Interviewer: The target is 4-carboxymuconolactone decarboxylase from Actinomycetes: MRVRREVLGDAHVDRAGAATTEFTRPFQDYITEAAWGAVWTRDGLDRRTRSCVTLAVLTALGHREELAMHVRAALRNGLSPAEIGEVLLHTAVYAGVPAANTAFAIAQKVLNEL

The starting antibody Fv, numbered sequentially along each chain, is: VH: EVQLQESGPSLVKPSQTLSLTCSVTGDPITEKRRSWIRKFPGNKLEYMGYIDHDGGTYYHPSLKSRISITRDTSKNQYYLQLNSVTTEDTATYYCASGYRGVWGAGTTVTVSS VL: DIVLTQSPATLSVTPGDSVSLSCRASQSVGFMLHWYQQKSHESPRLLIKYADTLASGIPSRFSGSGSGTDFTLSINSVETEDFGMYFCQQTERGLQTFGGGTKLEIK

The two are predicted to dock like this:
């Protein structure tokens, strides 16, 4: 849970916790242990680099809501708006212009927020 | 164009409840996170808390026991309630939106006997 | 809580001077730091978002830099309308906080 809050922010984690139901709890417990407890805690890649990989994968697979969440997380993890743009541009070479165009639109909307 | 306007009393007695209203025009109240911020004499700003687009709230830990932020979507308004005020709650109170840092004009509240 | 420490508290300058204002965070906030200007009897106005991105309608003489814990707001060739209070704000983790402010005043 600590790493999840450090990466995604307390407000996001609080909303996810409040939205958890008896139906969704086994999944929430799994992602807390597997993703945040086991992978994001590892020293093999720093959080900046993990954010870059995450942005590229979510762009390529078209996970729009998760992409928006991880643009905010990338800013938290020390990627500048310019660096986020470089990741999306690089992803366009391998995932295609349509996916990258959507990702830029999502990122721009996030960057227009506070 | 989004605009925010605070309204409420300018004078509140100690131990009473401070109640302020923020009227929002230009977008639905549920579009963005809506905040209350106050500025003390001496120019210190304090972020008091917010109500998010889904109705979830977050409060400054020092205020958590006496603060409430609510909204009325039919009136496009959100509200601050601060219980058991003291003279230390004297401040200018602002409502603010998460979009582009839009702030209301502010309303000065004095807590005094 | 993340404490933001602004320095100097007051900066007296002549129009045309270039200045830098400092904001230091007690722990890393990444790029989640923003700068506001507040003139007398006005509400705060956003100048810089995400440490280095100029807000819409803000003159290019304003710029921001830094990340993590150390941030700078720079004003190249101060104009008379620039005098007032400047605040940094972090929007990282849970409780958002503000710095104590820097007053920019005419010498």
């Amino acid at each position: 849970m600590r790493v999840r809050r450090e990466v995604l922010g307390d407000a996001h984690v609080d909303r996810a916790g409040a939205a958890t139901t008896e139906f969704t709890r086994p999944f929430q417990d799994y992602i807390t242990e597997a993703a945040w407890g086991a992978v994001w805690t590892r020293d093999g890649l720093d959080r900046r680099t993990r954010s870059c990989v995450t942005l590229a994968v979510l762009t390529a697979l078209g996970h729009r809501e998760e992409l928006a969440m991880h643009v905010r997380a990338a800013l938290r993890n020390g990627l500048s708006p310019a660096e986020i743009g470089e990741v999306l541009l690089h992803t366009a070479v391998y995932a295609g212009v349509p996916a990258a165009n959507t990702a830029f639109a999502i990122a721009q909307k996030v960057l227009n927020e506070l | 164009e989004v605009q925010l306007q605070e309204s409420g009393p300018s004078l509140v007695k100690p131990s009473q409840t401070l109640s302020l209203t923020c009227s929002v025009t230009g977008d639905p109240i549920t579009e963005k996170r809506r905040s209350w911020i106050r500025k003390f004499p001496g120019n210190k700003l304090e972020y008091m808390g917010y109500i998010d687009h889904d109705g979830g709230t977050y409060y400054h830990p020092s205020l958590k026991s006496r603060i409430s932020i609510t909204r009325d979507t039919s009136k496009n308004q959100y509200y601050l309630q601060l219980n058991s005020v003291t003279t230390e709650d004297t401040a200018t109170y602002y409502c603010a939106s998460g979009y582009r840092g839009v702030w209301g004009a502010g309303t000065t509240v004095t807590v005094s006997s | 809580d993340i404490v933001l420490t602004q320095s100097p508290a007051t900066l007296s300058v002549t129009p045309g001077d270039s200045v830098s204002l400092s904001c230091r965070a007690s722990q890393s906030v990444g790029f989640m730091l923003h700068w506001y200007q507040q003139k007398s009897h006005e509400s705060p106005r956003l100048l810089i978002k995400y440490a280095d991105t100029l807000a819409s309608g803000i003159p290019s003489r304003f710029s921001g830099s830094g990340s993590g814990t150390d941030f700078t707001l720079s004003i190249n060739s101060v104009e008379t309308e620039d005098f007032g209070m400047y605040f940094c704000q972090q929007t990282e983790r849970g409780l958002q906080t503000f710095g104590g402010g820097t007053k920019l005043e005419i010498k």

Designer: Every structure and outcome here is a computed prediction, with no experimental confirmation.

Interviewer: Say we put light V29T+G30I+F31Y+G94S into the binder. Gain, loss, or no real change?

Designer: A large predicted loss. Originally, light F31 lies against target L75, G78, L79 and S80, and its backbone hydrogen-bonds to that of L75. The other three only graze the target. The variant has no reliable pose, so the cause is unclear, though replacing two glycines could crowd or stiffen the loops.

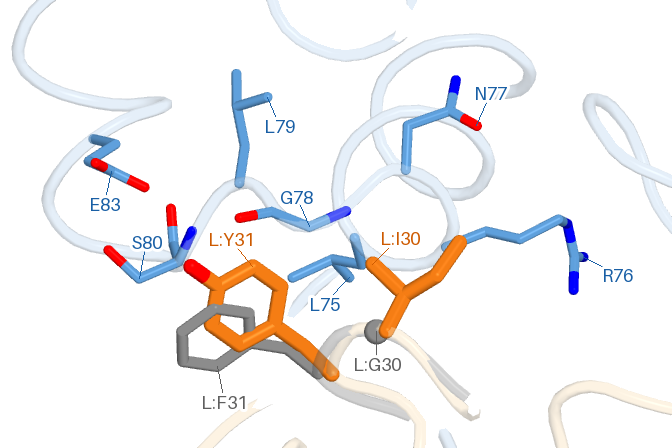
Light F31Y+G30I near target L75 through S80, with old side chains gray, new ones orange and target residues blue. These views use one predicted model apiece and draw its polar contacts as dashes; the text follows the consensus of the predictions, so the two can differ.

Interviewer: Is heavy R33G+D52Y+G98I with light F31W an upgrade or a downgrade?

Designer: A predicted downgrade. Heavy R33 has no steady contact to lose, but heavy D52 forms a salt bridge with target R15, which tyrosine cannot replace. Heavy G98 and light F31 both bond to the target's backbone. Without a dependable new pose, no single swap can be blamed.

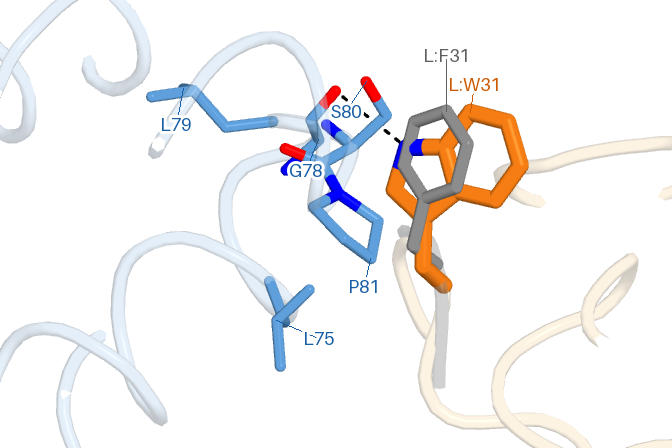
Light F31W beside target L75 and G78 through P81.

Interviewer: True or false: heavy Y99R+G101P would outperform the working design.

Designer: False, it is predicted to do far worse. In CDR-H3, heavy Y99 rests on target E113 and heavy G101 brushes target L114. Arginine might suit a neighboring glutamate, while proline could distort the loop, but the variant's placement is too uncertain to tell.

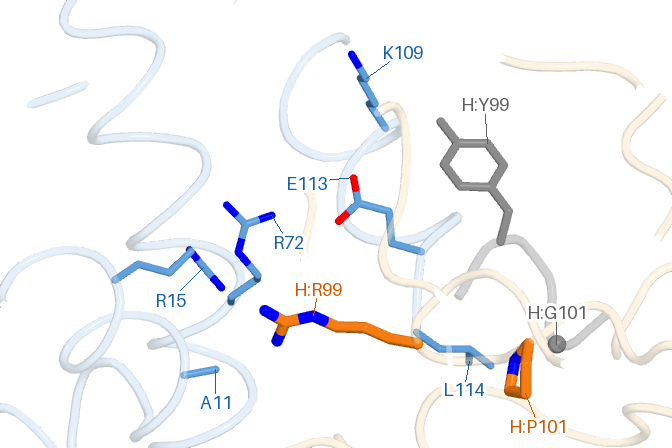
Heavy Y99R+G101P with target residues including K109, E113 and L114.

Interviewer: Is light G94D likely to harm binding?

Designer: No, it is predicted to help, and this becomes the working design. The glycine only skims target D10, whereas the aspartate touches target A11 and forms a salt bridge with R15. That charge pairing plausibly explains the gain. Elsewhere, heavy Y99 shifts from target E113 to N112, and light Y50 gains target P81 while losing its bond to E113.

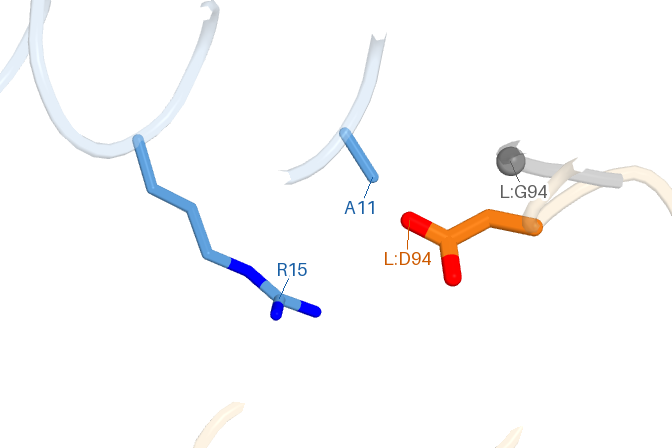
Light G94D with target A11 and R15.

Interviewer: How does predicted affinity change with heavy K32S and light F31Q?

Designer: It rises sharply, and both swaps carry forward. Heavy K32 has no stable partner, but the short serine hydrogen-bonds to target E113. Light Q31 keeps phenylalanine's backbone bond and contacts and also leans on target L75, so a ring seems unnecessary there. Heavy G98 and light L46 engage target L114, and light Y50 regains its bond to target E113. The credit cannot be divided between the swaps.

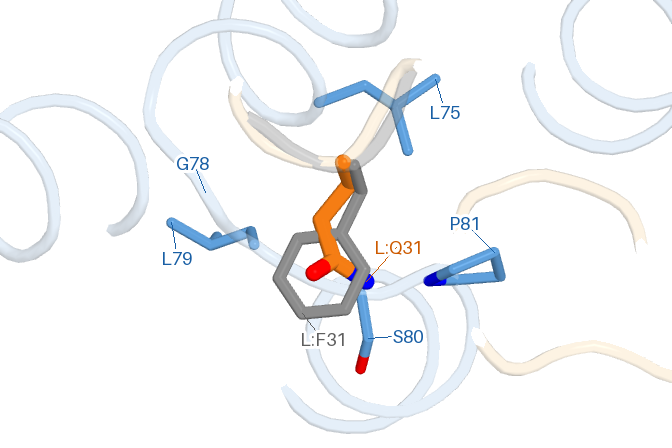
Light F31Q beside target L75 and G78 through P81.

Interviewer: Does heavy S32R+R100G+G101A with light Q31H make a stronger binder?

Designer: No, a far weaker one in the prediction. Heavy position 32 trades target E113 for the backbone of N112, while heavy position 100 loses its own bond to N112. Heavy A101 now presses on target L114, but heavy G98's bond there disappears. Light H31 keeps the backbone bond to target L75 without packing against it. The reshuffled hydrogen bonds may cost more than the new contacts repay.

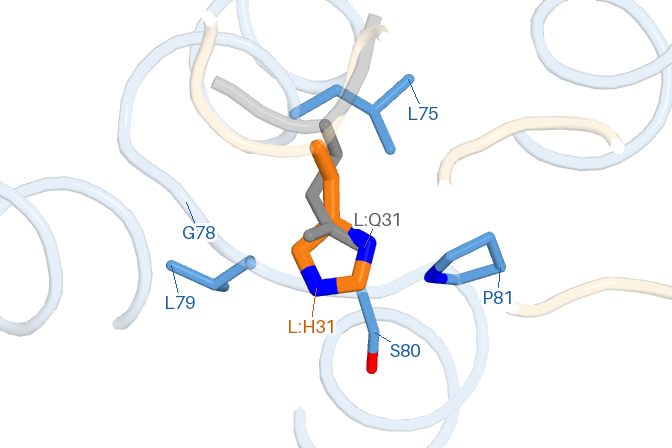
Light Q31H beside target L75 and G78 through P81.

Interviewer: Suppose we introduce light G30E+K49H+D52I+T53W. Gain, loss, or no real change?

Designer: A large computed loss. Light H49 keeps lysine's contacts, light E30 meets target G78, and light W53 covers target P81 and A82, while light I52 loses a faint contact. Heavy D52 and D54 even gain salt bridges to target R15. However, light Q31 loses its backbone bond to target L75 and its packing on L75 and G78, which suggests this anchor outweighs the additions.

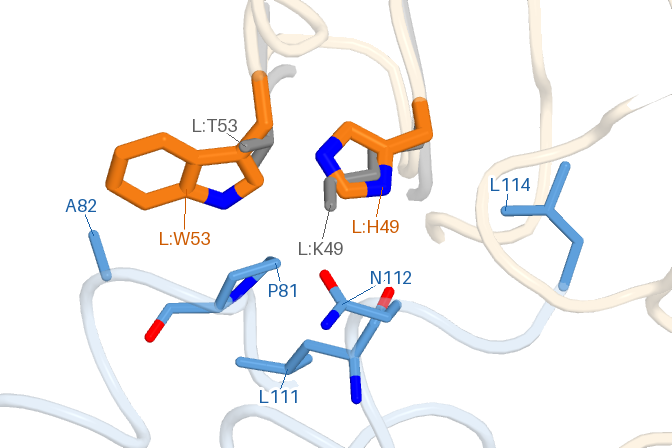
Light K49H+T53W with target P81, A82, L111, N112 and L114.

Interviewer: Upgrade or downgrade: heavy R100Y with light K49G+Y50T+T53L?

Designer: A steep predicted downgrade, with no trustworthy pose. In the working design, light Y50 nestles among target L75, P81, L111 and L114, while light K49 and heavy R100 bond to the backbones of target L111 and N112, respectively. Glycine and threonine probably leave that hydrophobic patch underfilled, though the other swaps may contribute.

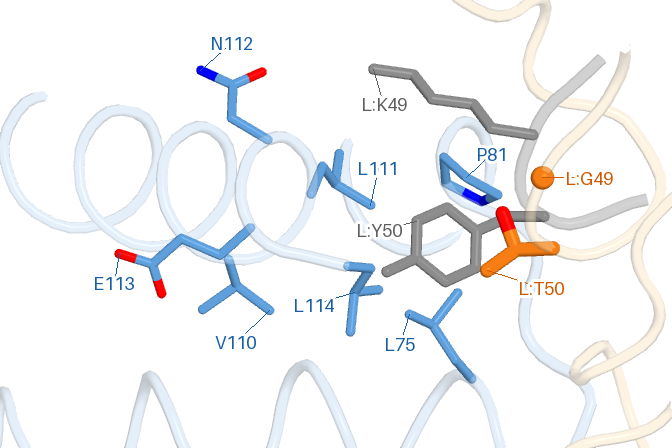
Light K49G+Y50T with target L75, P81 and V110 through L114.

Interviewer: True or false: heavy E31S+H53D would beat the working design.

Designer: False, it is expected to underperform. Heavy D53 gains a salt bridge to target K109 where histidine has no lasting contact. Meanwhile, heavy position 31 loses its slight touch on target E113, and heavy S32 loses its hydrogen bond there. These contacts don't clearly explain the decline.

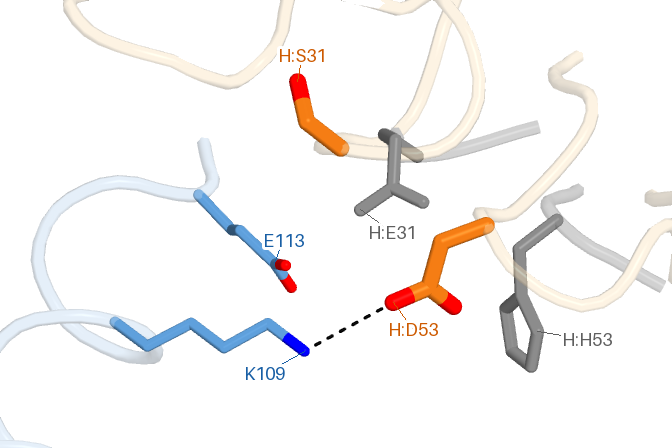
Heavy E31S+H53D with target K109 and E113.

Interviewer: Is heavy D54K+G56N likely to be harmful?

Designer: No, it is predicted to be neutral, so the working design stays. Neither position holds the target before or after. Heavy S32's bond to target E113 vanishes here too, so losing it probably cannot explain the previous step alone.

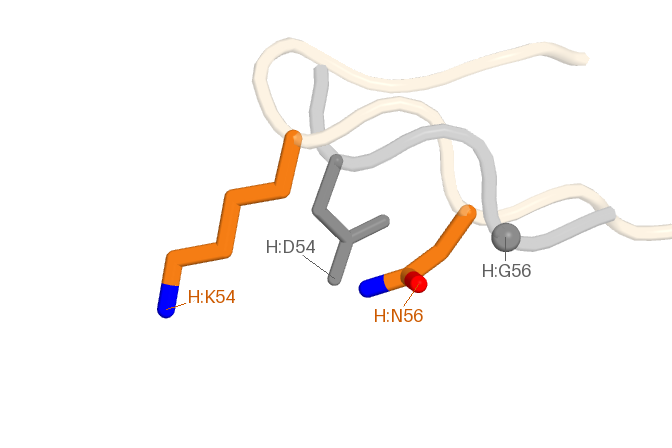
Heavy D54K+G56N, with no target residue near enough to draw.

Interviewer: Describe the change in predicted affinity from heavy G98H+R100W with light K49L+Y50V.

Designer: It falls steeply. All four original residues hydrogen-bond to the target's backbone between L111 and L114. Leucine and valine lack polar side chains, and histidine and tryptophan could crowd CDR-H3. That remains inference, because the variant finds no convincing pose.

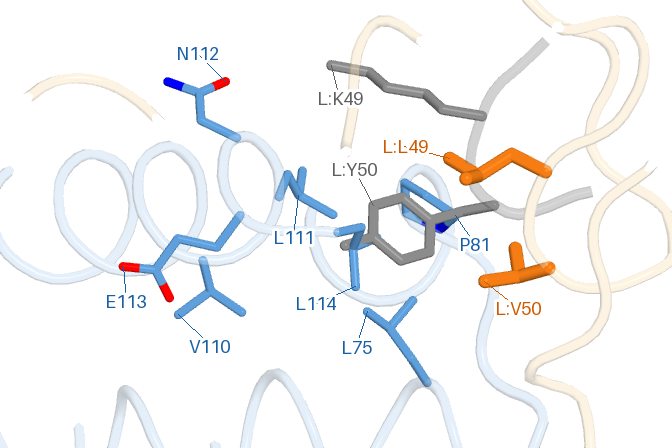
Light K49L+Y50V with target L75, P81 and V110 through L114.

Interviewer: Is the variant with heavy E31M+R33L+G101D and light R93M a stronger binder?

Designer: No, it is modelled as much weaker. Beforehand, heavy E31, heavy G101 and light R93 merely graze target E113, L114 and D10, respectively, and heavy R33 sits near the like-charged target R15. Those marginal contacts don't explain the drop, and the new pose is unresolved.

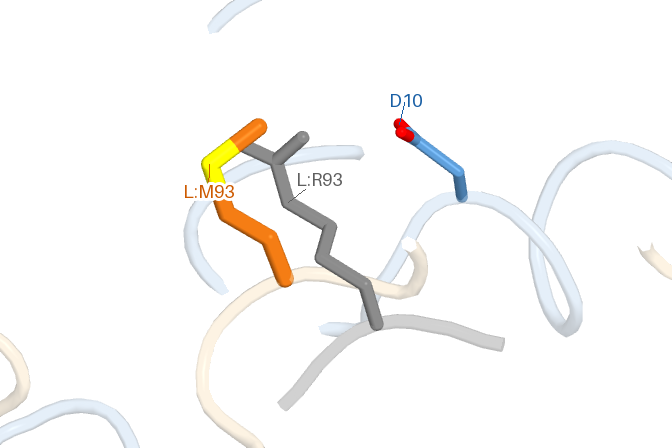
Light R93M with target D10.

Interviewer: Say we combine heavy R33L+D54K with light M32L+E92F. Gain, loss, or no real change?

Designer: A predicted gain, and all four join the working design. Heavy L33 removes the positive charge near target R15 and bonds through its backbone to target E113. Heavy position 54 still has no steady contact. Light L32 lies on target L75 and R76, where methionine meets R72 and L75. Light F92 gives up the salt bridge to target R76 but keeps the packing and backbone bond, and aromatic rings often suit arginine. Less repulsion and a snugger fit may both help, but no swap is isolated, and heavy R33L also appears in the previous, losing step.

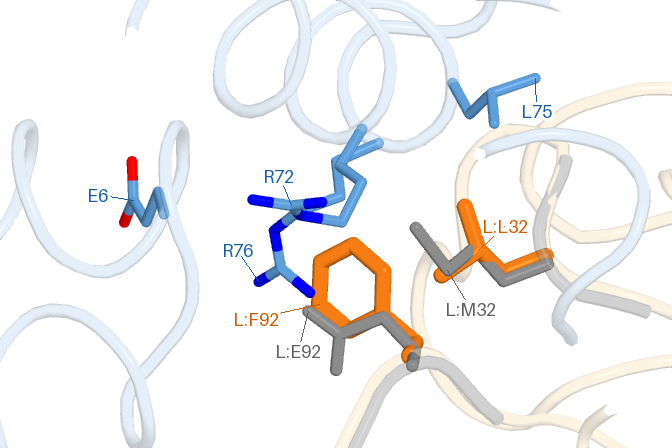
Light M32L+E92F with target E6, R72, L75 and R76.

Interviewer: Is heavy G98E with light Y50V an upgrade or a downgrade?

Designer: A severe downgrade, by prediction. Heavy E98 loses glycine's backbone bond to target L114. Light V50 still reaches target P81 and L114, but no longer L75, L111 or E113. Heavy S32, L33 and Y99 also lose their bonds to target E113. Valine seems too small, and the new glutamate may crowd or repel the target's acidic tail.

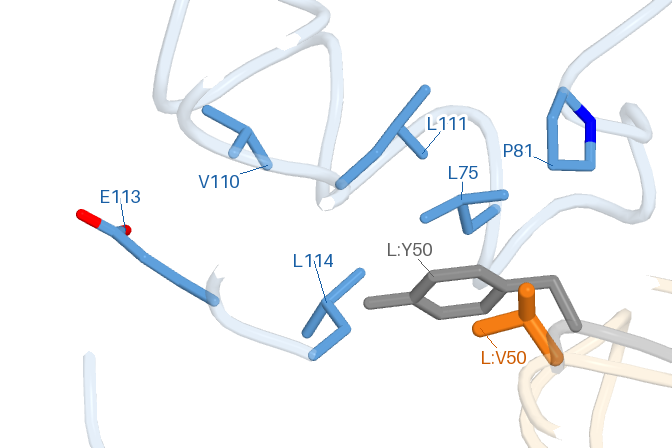
Light Y50V with target residues including L75, P81, L111, E113 and L114.

Interviewer: True or false: heavy G98K with light G30D+Q31M+Q89I would outperform the working design.

Designer: False, predicted binding is far weaker. The swaps alter two backbone anchors, heavy G98 on target L114 and light Q31 on target L75, plus two residues with only glancing contacts. Disturbed anchors are a plausible cause, but there is no reliable pose to check.

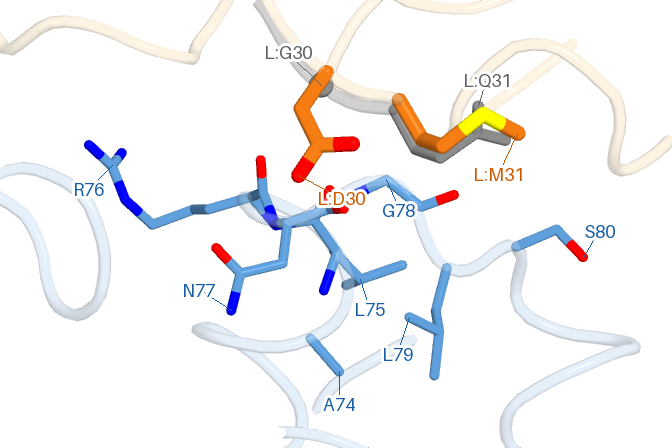
Light G30D+Q31M near target A74 through S80.

Interviewer: Which design comes out best overall?

Designer: The one carrying heavy K32S+R33L+D54K and light F31Q+M32L+E92F+G94D. It is predicted to bind far better than the start, with a confidently modelled interface: VH: EVQLQESGPSLVKPSQTLSLTCSVTGDPITESLRSWIRKFPGNKLEYMGYIDHKGGTYYHPSLKSRISITRDTSKNQYYLQLNSVTTEDTATYYCASGYRGVWGAGTTVTVSS VL: DIVLTQSPATLSVTPGDSVSLSCRASQSVGQLLHWYQQKSHESPRLLIKYADTLASGIPSRFSGSGSGTDFTLSINSVETEDFGMYFCQQTFRDLQTFGGGTKLEIK

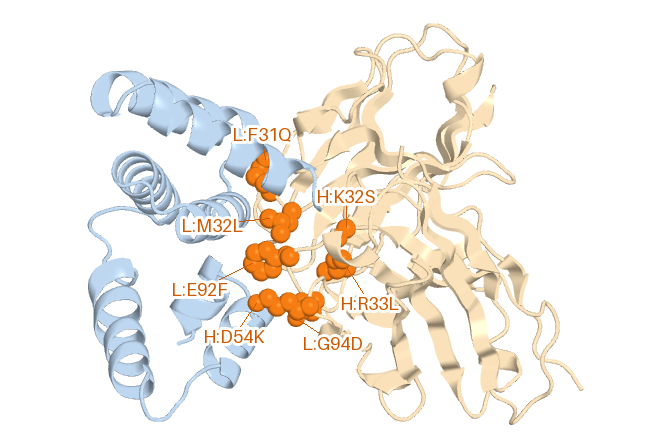
The final complex, with the target pale blue, the binder pale orange and side chains that differ from the start as orange spheres.

Interviewer: What does this target want from a binder?

Designer: The predictions favor holding two regions. Along target L111 to L114, they favor hydrogen bonds, mostly involving backbone, from heavy S32, L33 and G98 through R100 and from light K49. Light Y50 adds a large aromatic side chain that links this tail to target L75 and P81. Along target L75 to S80, they favor glutamine at light 31 with its backbone bond intact, alongside hydrophobic light L32 and F92 against target R76. Near target R15, they favor an acid at light 94, the only swap tested alone.

They argue against enlarging heavy G98, heavy G101 or light G30, or shrinking light Y50, although each of those changes comes bundled with others. They also disfavor adding salt bridges or packing at the expense of the backbone anchors.